# Nanobody Design Review: KilA-N Domain-Containing Protein

The target is a KilA-N domain-containing protein from Betaproteobacteria; the sequence shown may be only one domain of it.

Target sequence: MWARTALVTRTYPATGQALTFRADGWFNMTAAAQAFGRRLDNFWILPTTAEYLGALRESLKISELSTTKRGHHGGTWAHPKLAVFFARWLDVKFSVWCDMVIEELVRGATPSSDAFKGPSALGHSQPGFAAKH

Starting nanobody, the first baseline: QVQLQESGGGLVQAGGSLRLSCAASGSIDDIIAMGWYRQAPGKLRELVAAIFSDGRIKYADSVKGRFTISRDNAKNTVYLQMNSLKAEDTAVYYCNAILITRSSINTYWGQGTQVTVSS

Co-folded model of the target and the binder:
Amino acid sequence: MWARTALVTRTYPATGQALTFRADGWFNMTAAAQAFGRRLDNFWILPTTAEYLGALRESLKISELSTTKRGHHGGTWAHPKLAVFFARWLDVKFSVWCDMVIEELVRGATPSSDAFKGPSALGHSQPGFAAKH
Amino acid sequence: QVQLQESGGGLVQAGGSLRLSCAASGSIDDIIAMGWYRQAPGKLRELVAAIFSDGRIKYADSVKGRFTISRDNAKNTVYLQMNSLKAEDTAVYYCNAILITRSSINTYWGQGTQVTVSS
């Protein structure tokens, strides 16, 4: 799983800090918390975090909203939808920036080209390609 | 799959003491934090005390110096010693555990135990 997903680094303009995403939009929460001088475990103890996780699992019908990994680029990584909520806990403006980056990355994983003049209506059988229209 | 067993609540006179305990059992990969939250009638649930896997402790300002959280790592159990209790400490106290289960972070709550401080 990891081996096929490239890492993407983006610089947050307001602070100049480099933040790491997976190309599928997952976000390294541990690295981000450290960059902001915050401890990630303080995020997990908030009652609002528990409430949000429950609502998100219900809405997405998935159980894995985070995953832990050891070694290089290790730590806790968040599903794109959790990542934005987490980023808001760090800083509101940062969360807006993260949302924009994640949206770009997720959209880039489904081909969309200016060379295609019509709406993005193509069936996307190769890797589950989705039409935009 | 994970269970939290709470005990220790009850009725106590102002200035008195109570000790709460909470044991986590089941299929647990790791513990991020355990602790207590409380909810009084008409109020939102608030953090009282938490102890993290690395031993750091966090208290609500309203309980600092009066409450002490501690842990028995061998039993996955945390204790809350509540001294110098006040009427404003009256609430339902919920054990909370933030655990890694199946490589994911999950939050678990106890059923709650009533603490009532009478004057």

Everything below is computed: a structure prediction model's judgment of the interface, not a laboratory assay, decided how each mutant fared, and the structures are predictions too. Residues are numbered sequentially along each chain as shown.

## CDR2 position 56 and the CDR3 strand edge

The first mutant carried tyrosine in place of Arg56, in the binder's CDR2. Arg56 formed a salt bridge with the target's Asp41 and lay against the target's Arg39, a neighbor of like charge. Computed for tyrosine at 56: weaker binding to the target than the baseline, by a plain margin, so Arg56 stayed. Tyr56 still packed against the target's Arg39, but the salt bridge was gone. Backbone hydrogen bonds from the binder's Ser103 and Ile105 to the target's Thr68 and Ser66 disappeared as well. The likely reason is that tyrosine, having no charge, could not replace the pairing with Asp41.

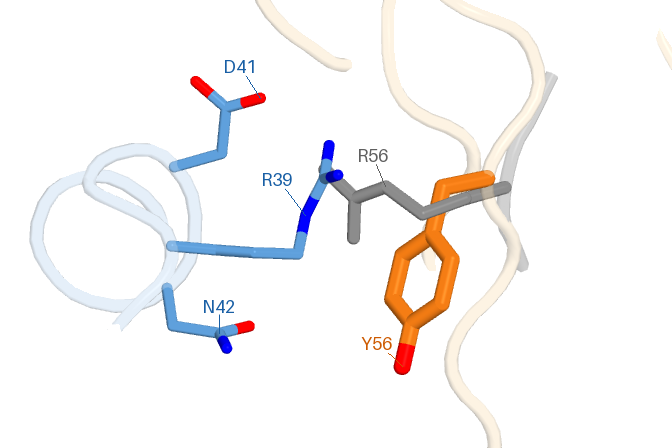
Tyrosine in place of the binder's Arg56 is shown near the target's Arg39, Asp41 and Asn42, with the old side chain gray, the new one orange and the target's residues blue. Dashes in these pictures mark polar contacts in a single prediction; the discussion ignores those that don't recur across predictions.

The second mutant had tyrosine in place of Ser103, in CDR3. Ser103 met the target through its backbone, which hydrogen-bonded to the backbone of Thr68 on a target strand. Taken alone, this variant was predicted to bind about as tightly as the baseline, and it was not carried forward. Tyr103 only grazed the target's Glu64 and Ser66. The binder's Arg102 took up backbone hydrogen bonds to the target's Thr67 and Thr68, and the binder's Ile100 packed on the target's Trp44, while the binder's Asn106 lost its hydrogen bond to the target's Arg57. These gains and losses may have roughly cancelled.

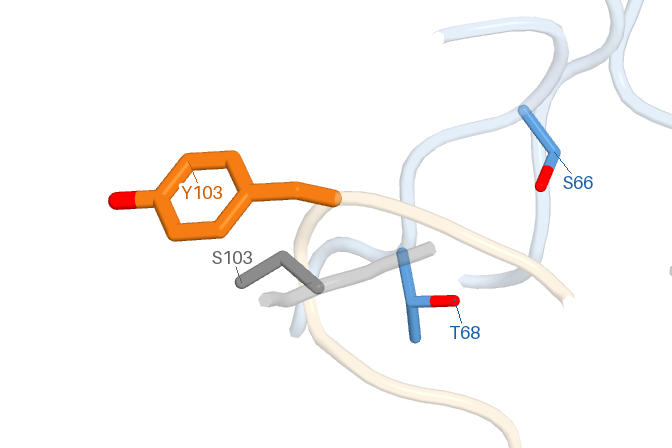
Tyrosine in place of the binder's Ser103 is shown beside the target's Ser66 and Thr68.

Position 56 then received tryptophan in place of Arg56. The residue being replaced was the same one, with its salt bridge to the target's Asp41 and its packing on the target's Arg39. Upon this swap, the complex was predicted to form far less readily, and the baseline kept its arginine. The model could not place Trp56 with confidence, so there were no new contacts to interpret. As with tyrosine, a plausible reason is the lack of charge, perhaps made worse by tryptophan's bulk.

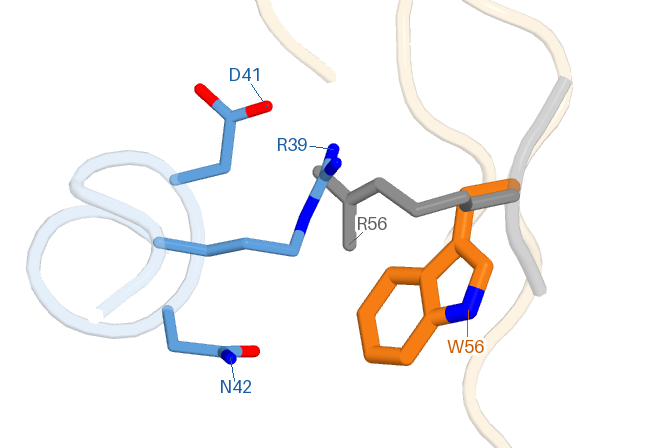
Tryptophan in place of the binder's Arg56 is shown near the target's Arg39, Asp41 and Asn42.

Next came asparagine in place of Ser103, where the serine's contribution was the backbone pairing with the target's Thr68. Introduced into this binder, asparagine was predicted to improve binding to the target, and the mutant became the new baseline. The pairing with Thr68 remained, and the backbone of residue 103 gained a hydrogen bond to the target's Thr67. That extra bond may account for the gain. No contact was seen from the asparagine side chain itself.

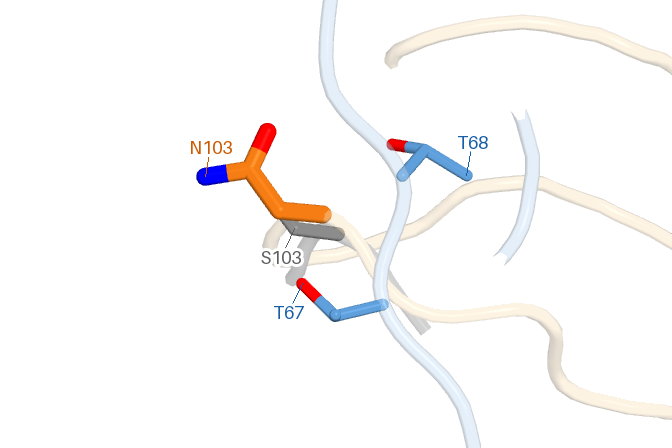
Asparagine in place of the binder's Ser103 is shown beside the target's Thr67 and Thr68.

## The middle of CDR3: positions 104, 105 and 98

With Asn103 in the baseline, glycine was put in place of Ser104. The Ser104 side chain had hydrogen-bonded to the target's Ser66, including its backbone. On the matter of this swap, predicted binding improved, and glycine was carried forward. The contacts do not explain why: Gly104 merely brushed the target's Ser66 and Thr67, and the backbone pairing between the binder's Asn103 and the target's Thr68 was lost. One inference is that glycine, small and flexible, let the loop settle better here.

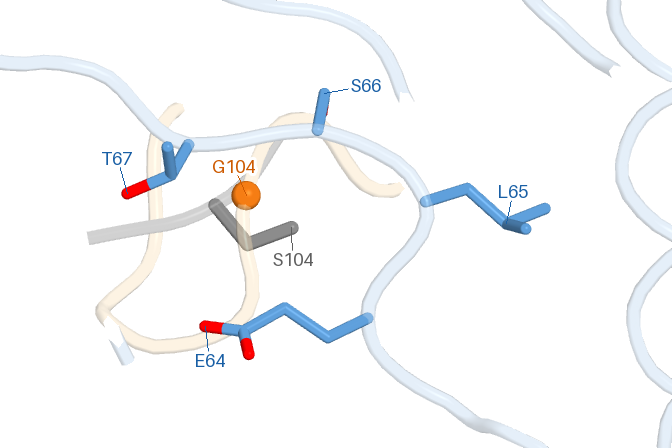
Glycine in place of the binder's Ser104 is shown beside the target's Glu64, Leu65, Ser66 and Thr67.

The following mutant placed histidine at 105 instead of Ile105. The isoleucine packed on the target's Trp44, and its backbone hydrogen-bonded to the target's Arg57 and Ser66. For the histidine variant, the predicted strength of binding shrank, and Ile105 was retained. Yet His105 kept those backbone bonds and the packing on Trp44, added side-chain hydrogen bonds to the target's Trp44 and Ser66, and packed on the target's Thr76. On contacts alone it looked richer, so they leave the loss unexplained.

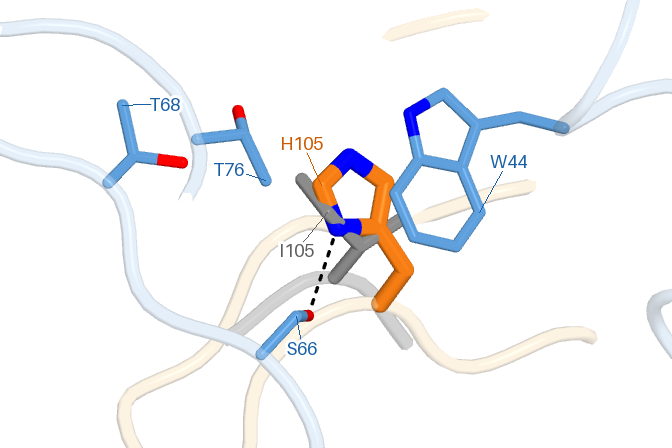
Histidine in place of the binder's Ile105 is shown beside the target's Trp44, Ser66, Thr68 and Thr76.

Valine in place of Ile98 was a much smaller change, trimming one carbon from a CDR3 side chain that packed on the target's Trp44 and Ile45, both on a helix. Computed for valine at 98: far weaker binding to the target, and the baseline was left alone. Val98 still touched both helix residues, so the list of contacts shows no difference. The shorter side chain probably filled the space between them less well.

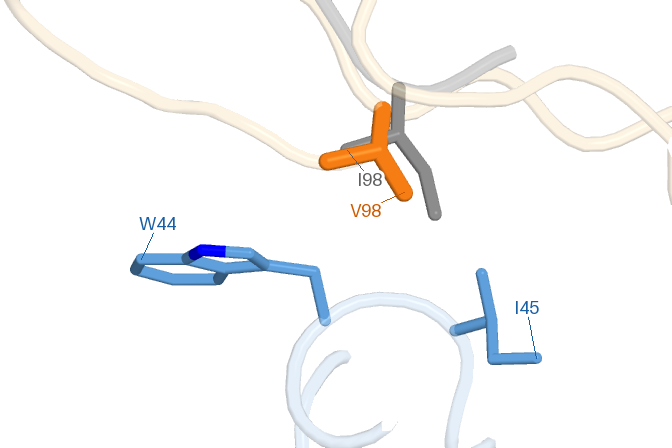
Valine in place of the binder's Ile98 is shown against the target's Trp44 and Ile45.

Glutamate was then tried in place of Ile105, the residue packed on the target's Trp44 and bonded through its backbone to the target's Arg57 and Ser66. Taken alone, the glutamate variant was predicted to bind about as tightly as the baseline, which therefore kept isoleucine. Glu105 preserved all of those contacts and formed a salt bridge with the target's Arg57. Elsewhere, the binder's Leu47 packed on the target's Pro47, its Ile100 packed on the target's Trp44, and its Thr101 gained a backbone hydrogen bond to the target's Thr68, while its Asn106 let go of the target's Arg57. The new charge pairing may have made up for the loss of a greasy side chain.

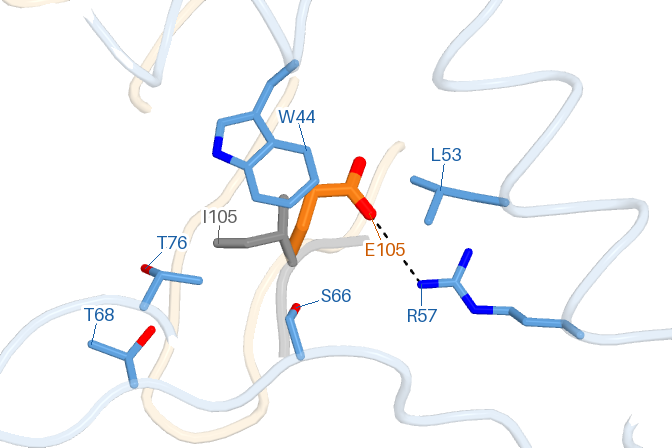
Glutamate in place of the binder's Ile105 is shown beside the target's Trp44, Leu53, Arg57, Ser66, Thr68 and Thr76.

Another mutant tested alanine in place of Gly104, the glycine that brushed the target's Ser66 and Thr67. Upon this swap, the complex was predicted to form less readily, and glycine stayed. Ala104 touched the target's Ser66, Thr67 and Thr68 only lightly. The binder's Asn103 gained backbone hydrogen bonds to the target's Thr67 and Thr68, but its Ile105 lost the one to the target's Arg57. Since serine had also ranked below glycine, even a small side chain seems unwelcome at 104.

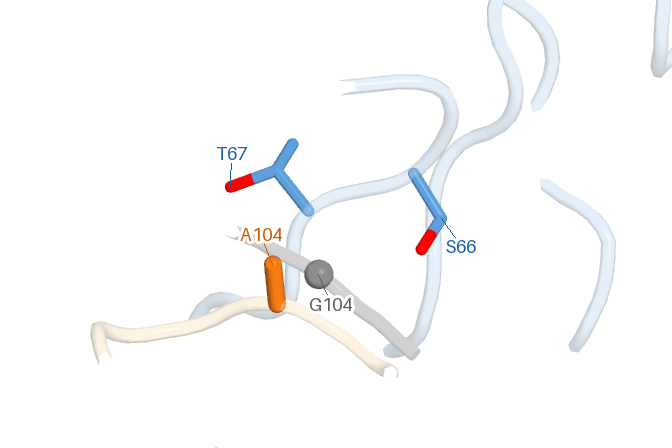
Alanine in place of the binder's Gly104 is shown beside the target's Ser66 and Thr67.

## The far end of CDR3: positions 107 and 105

Near the end of CDR3, isoleucine went in place of Thr107. The threonine lay close to the target's Ala50 and Leu53, on a helix, but made only slight contact. Introduced into this binder, isoleucine was predicted to improve binding to the target, and it joined the baseline. Ile107 packed firmly on both Ala50 and Leu53. The likely reason is simple: a larger, greasier side chain suits a greasy patch better than a small polar one.

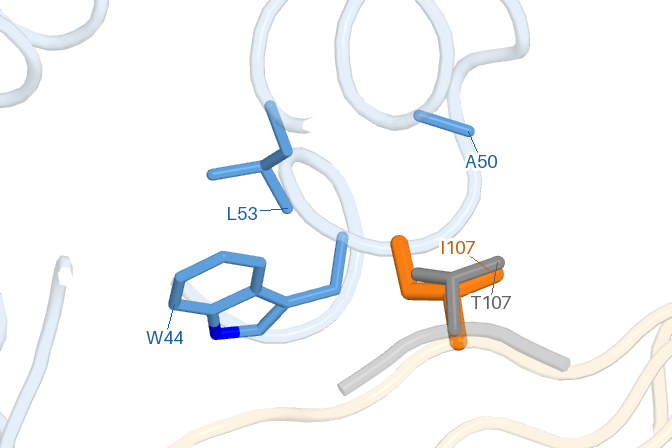
Isoleucine in place of the binder's Thr107 is shown against the target's Trp44, Ala50 and Leu53.

Leucine in place of Ile105 kept the size and greasiness of the residue that packed on the target's Trp44 and reached the target's Arg57 and Ser66 through its backbone. On the matter of this swap, predicted binding suffered badly, and isoleucine stayed. Leu105 still packed on Trp44 and bonded to the backbone of Ser66, but the bond to Arg57 was gone. The binder's Ile32 also lost its packing on the target's Asp41, and its Ala50 lost its packing on the target's Ile45. Leucine's different branching may have shifted the loop.

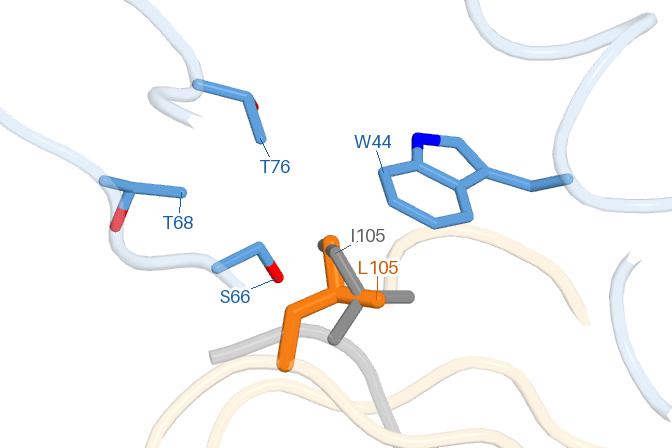
Leucine in place of the binder's Ile105 is shown beside the target's Trp44, Ser66, Thr68 and Thr76.

## CDR2 against the target's charged corner and helix

Glutamate in place of Arg56 reversed the charge on the side chain that bridged to the target's Asp41 and packed on the target's Arg39. For this variant, the predicted strength of binding persisted, about level with the baseline, which kept arginine. Glu56 formed a salt bridge with Arg39 instead. The binder's Phe52 also packed on Arg39, while its Ile32 lost contact with the target's Trp44. With opposite charges side by side on the target, a side chain of either sign could probably find a partner.

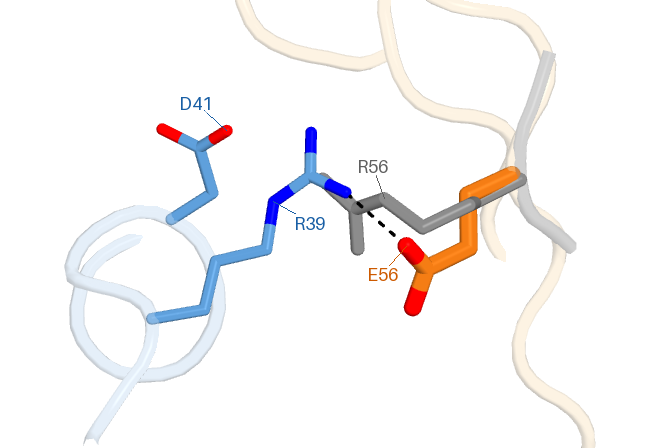
Glutamate in place of the binder's Arg56 is shown beside the target's Arg39 and Asp41.

Valine in place of Phe52 cut down a large aromatic side chain in CDR2 that packed on the target's Asp41 and Ile45. Computed for valine at 52: far weaker binding to the target, and phenylalanine was kept. Val52 still touched Asp41 but no longer reached Ile45, and the binder's Ile32 lost its packing on Asp41. The side chain was probably too short to cover this part of the helix.

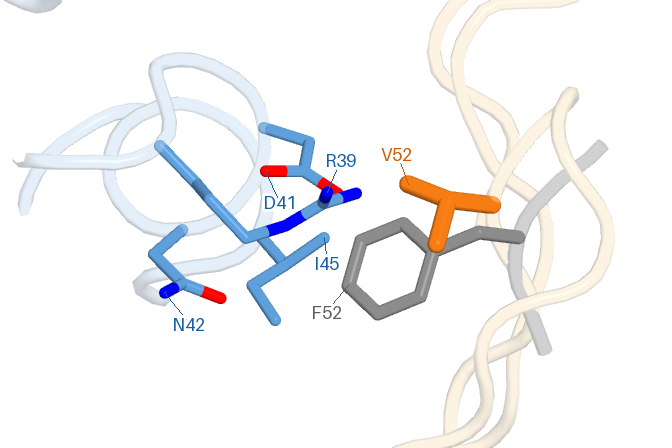
Valine in place of the binder's Phe52 is shown beside the target's Arg39, Asp41, Asn42 and Ile45.

Methionine was also tried in place of Phe52, against the same packing on the target's Asp41 and Ile45. Taken alone, the methionine variant was predicted to bind about as tightly as the baseline, which was left unchanged. Met52 packed on both target residues, as phenylalanine had. Its long, greasy side chain was probably enough to span them without an aromatic ring.

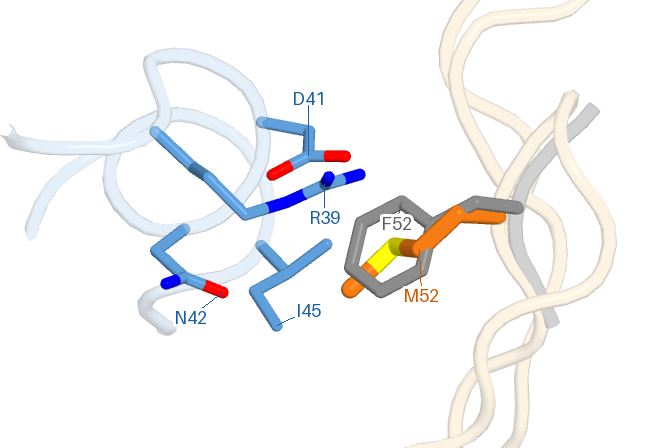
Methionine in place of the binder's Phe52 is shown beside the target's Arg39, Asp41, Asn42 and Ile45.

## CDR3 position 98 on the helix

Leucine in place of Ile98 changed the shape but not the size of the side chain packed on the target's Trp44 and Ile45. Upon this swap, the complex was predicted to form far less readily, and Ile98 remained. Leu98 held on to Trp44 but lost Ile45. The binder's Ile32 dropped its packing on the target's Asp41 and Trp44, and its Ala50 came away from the target's Ile45, although its Arg102 gained a backbone hydrogen bond to the target's Thr67. Leucine's branching probably fits this spot poorly.

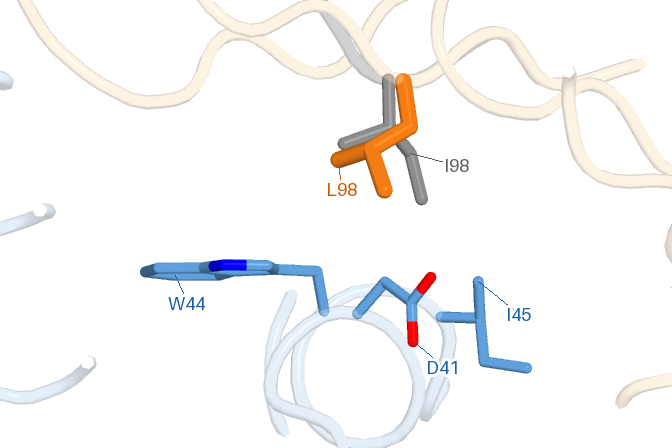
Leucine in place of the binder's Ile98 is shown beside the target's Asp41, Trp44 and Ile45.

## The best design

The overall best was the baseline carrying asparagine at 103, glycine at 104 and isoleucine at 107. It was predicted to bind far better than the starting nanobody, with a confidently modelled interface.

Best design: QVQLQESGGGLVQAGGSLRLSCAASGSIDDIIAMGWYRQAPGKLRELVAAIFSDGRIKYADSVKGRFTISRDNAKNTVYLQMNSLKAEDTAVYYCNAILITRNGINIYWGQGTQVTVSS

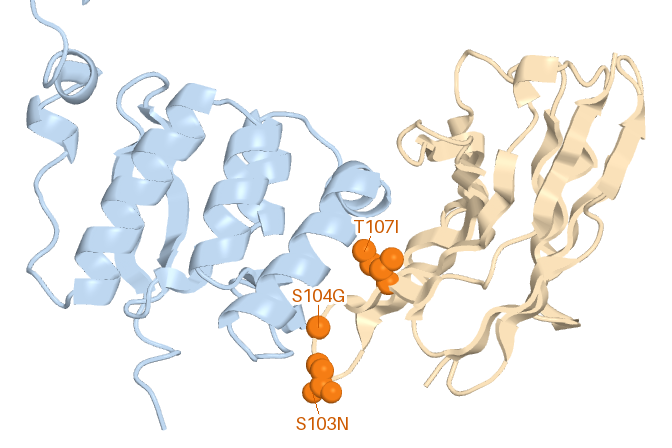
The whole final complex is shown with the target in pale blue, the binder in pale orange, and the side chains that differ from the start as orange spheres.

## What this target wants from a binder

The predictions favor a greasy core set against the target's helix. At 98, isoleucine did far better than valine or leucine, so both size and shape seem to matter beside the target's Trp44 and Ile45. At 52, the side chain should be long and greasy enough to cover Asp41 and Ile45: phenylalanine and methionine ranked alike, while valine fell far behind. At 107, isoleucine was favored over threonine because, it seems, it fills the patch at Ala50 and Leu53.

Position 56 appears to need a charge. Arginine and glutamate ranked alike beside the target's Arg39 and Asp41, whereas tyrosine and especially tryptophan did worse.

Along the target's strand, asparagine was favored at 103 over serine, with tyrosine no better than serine. Glycine was favored at 104 over both serine and alanine, so side chains there are best avoided. Position 105 is harder to read: isoleucine and glutamate ranked alike, histidine was worse and leucine far worse. Greasiness alone does not secure that position, and added contacts do not guarantee a gain.

The binder's Ile32, Tyr37 and Asp54 also met the target in the final model, but no swap tested them. Keeping them is a cautious choice, not a demonstrated need.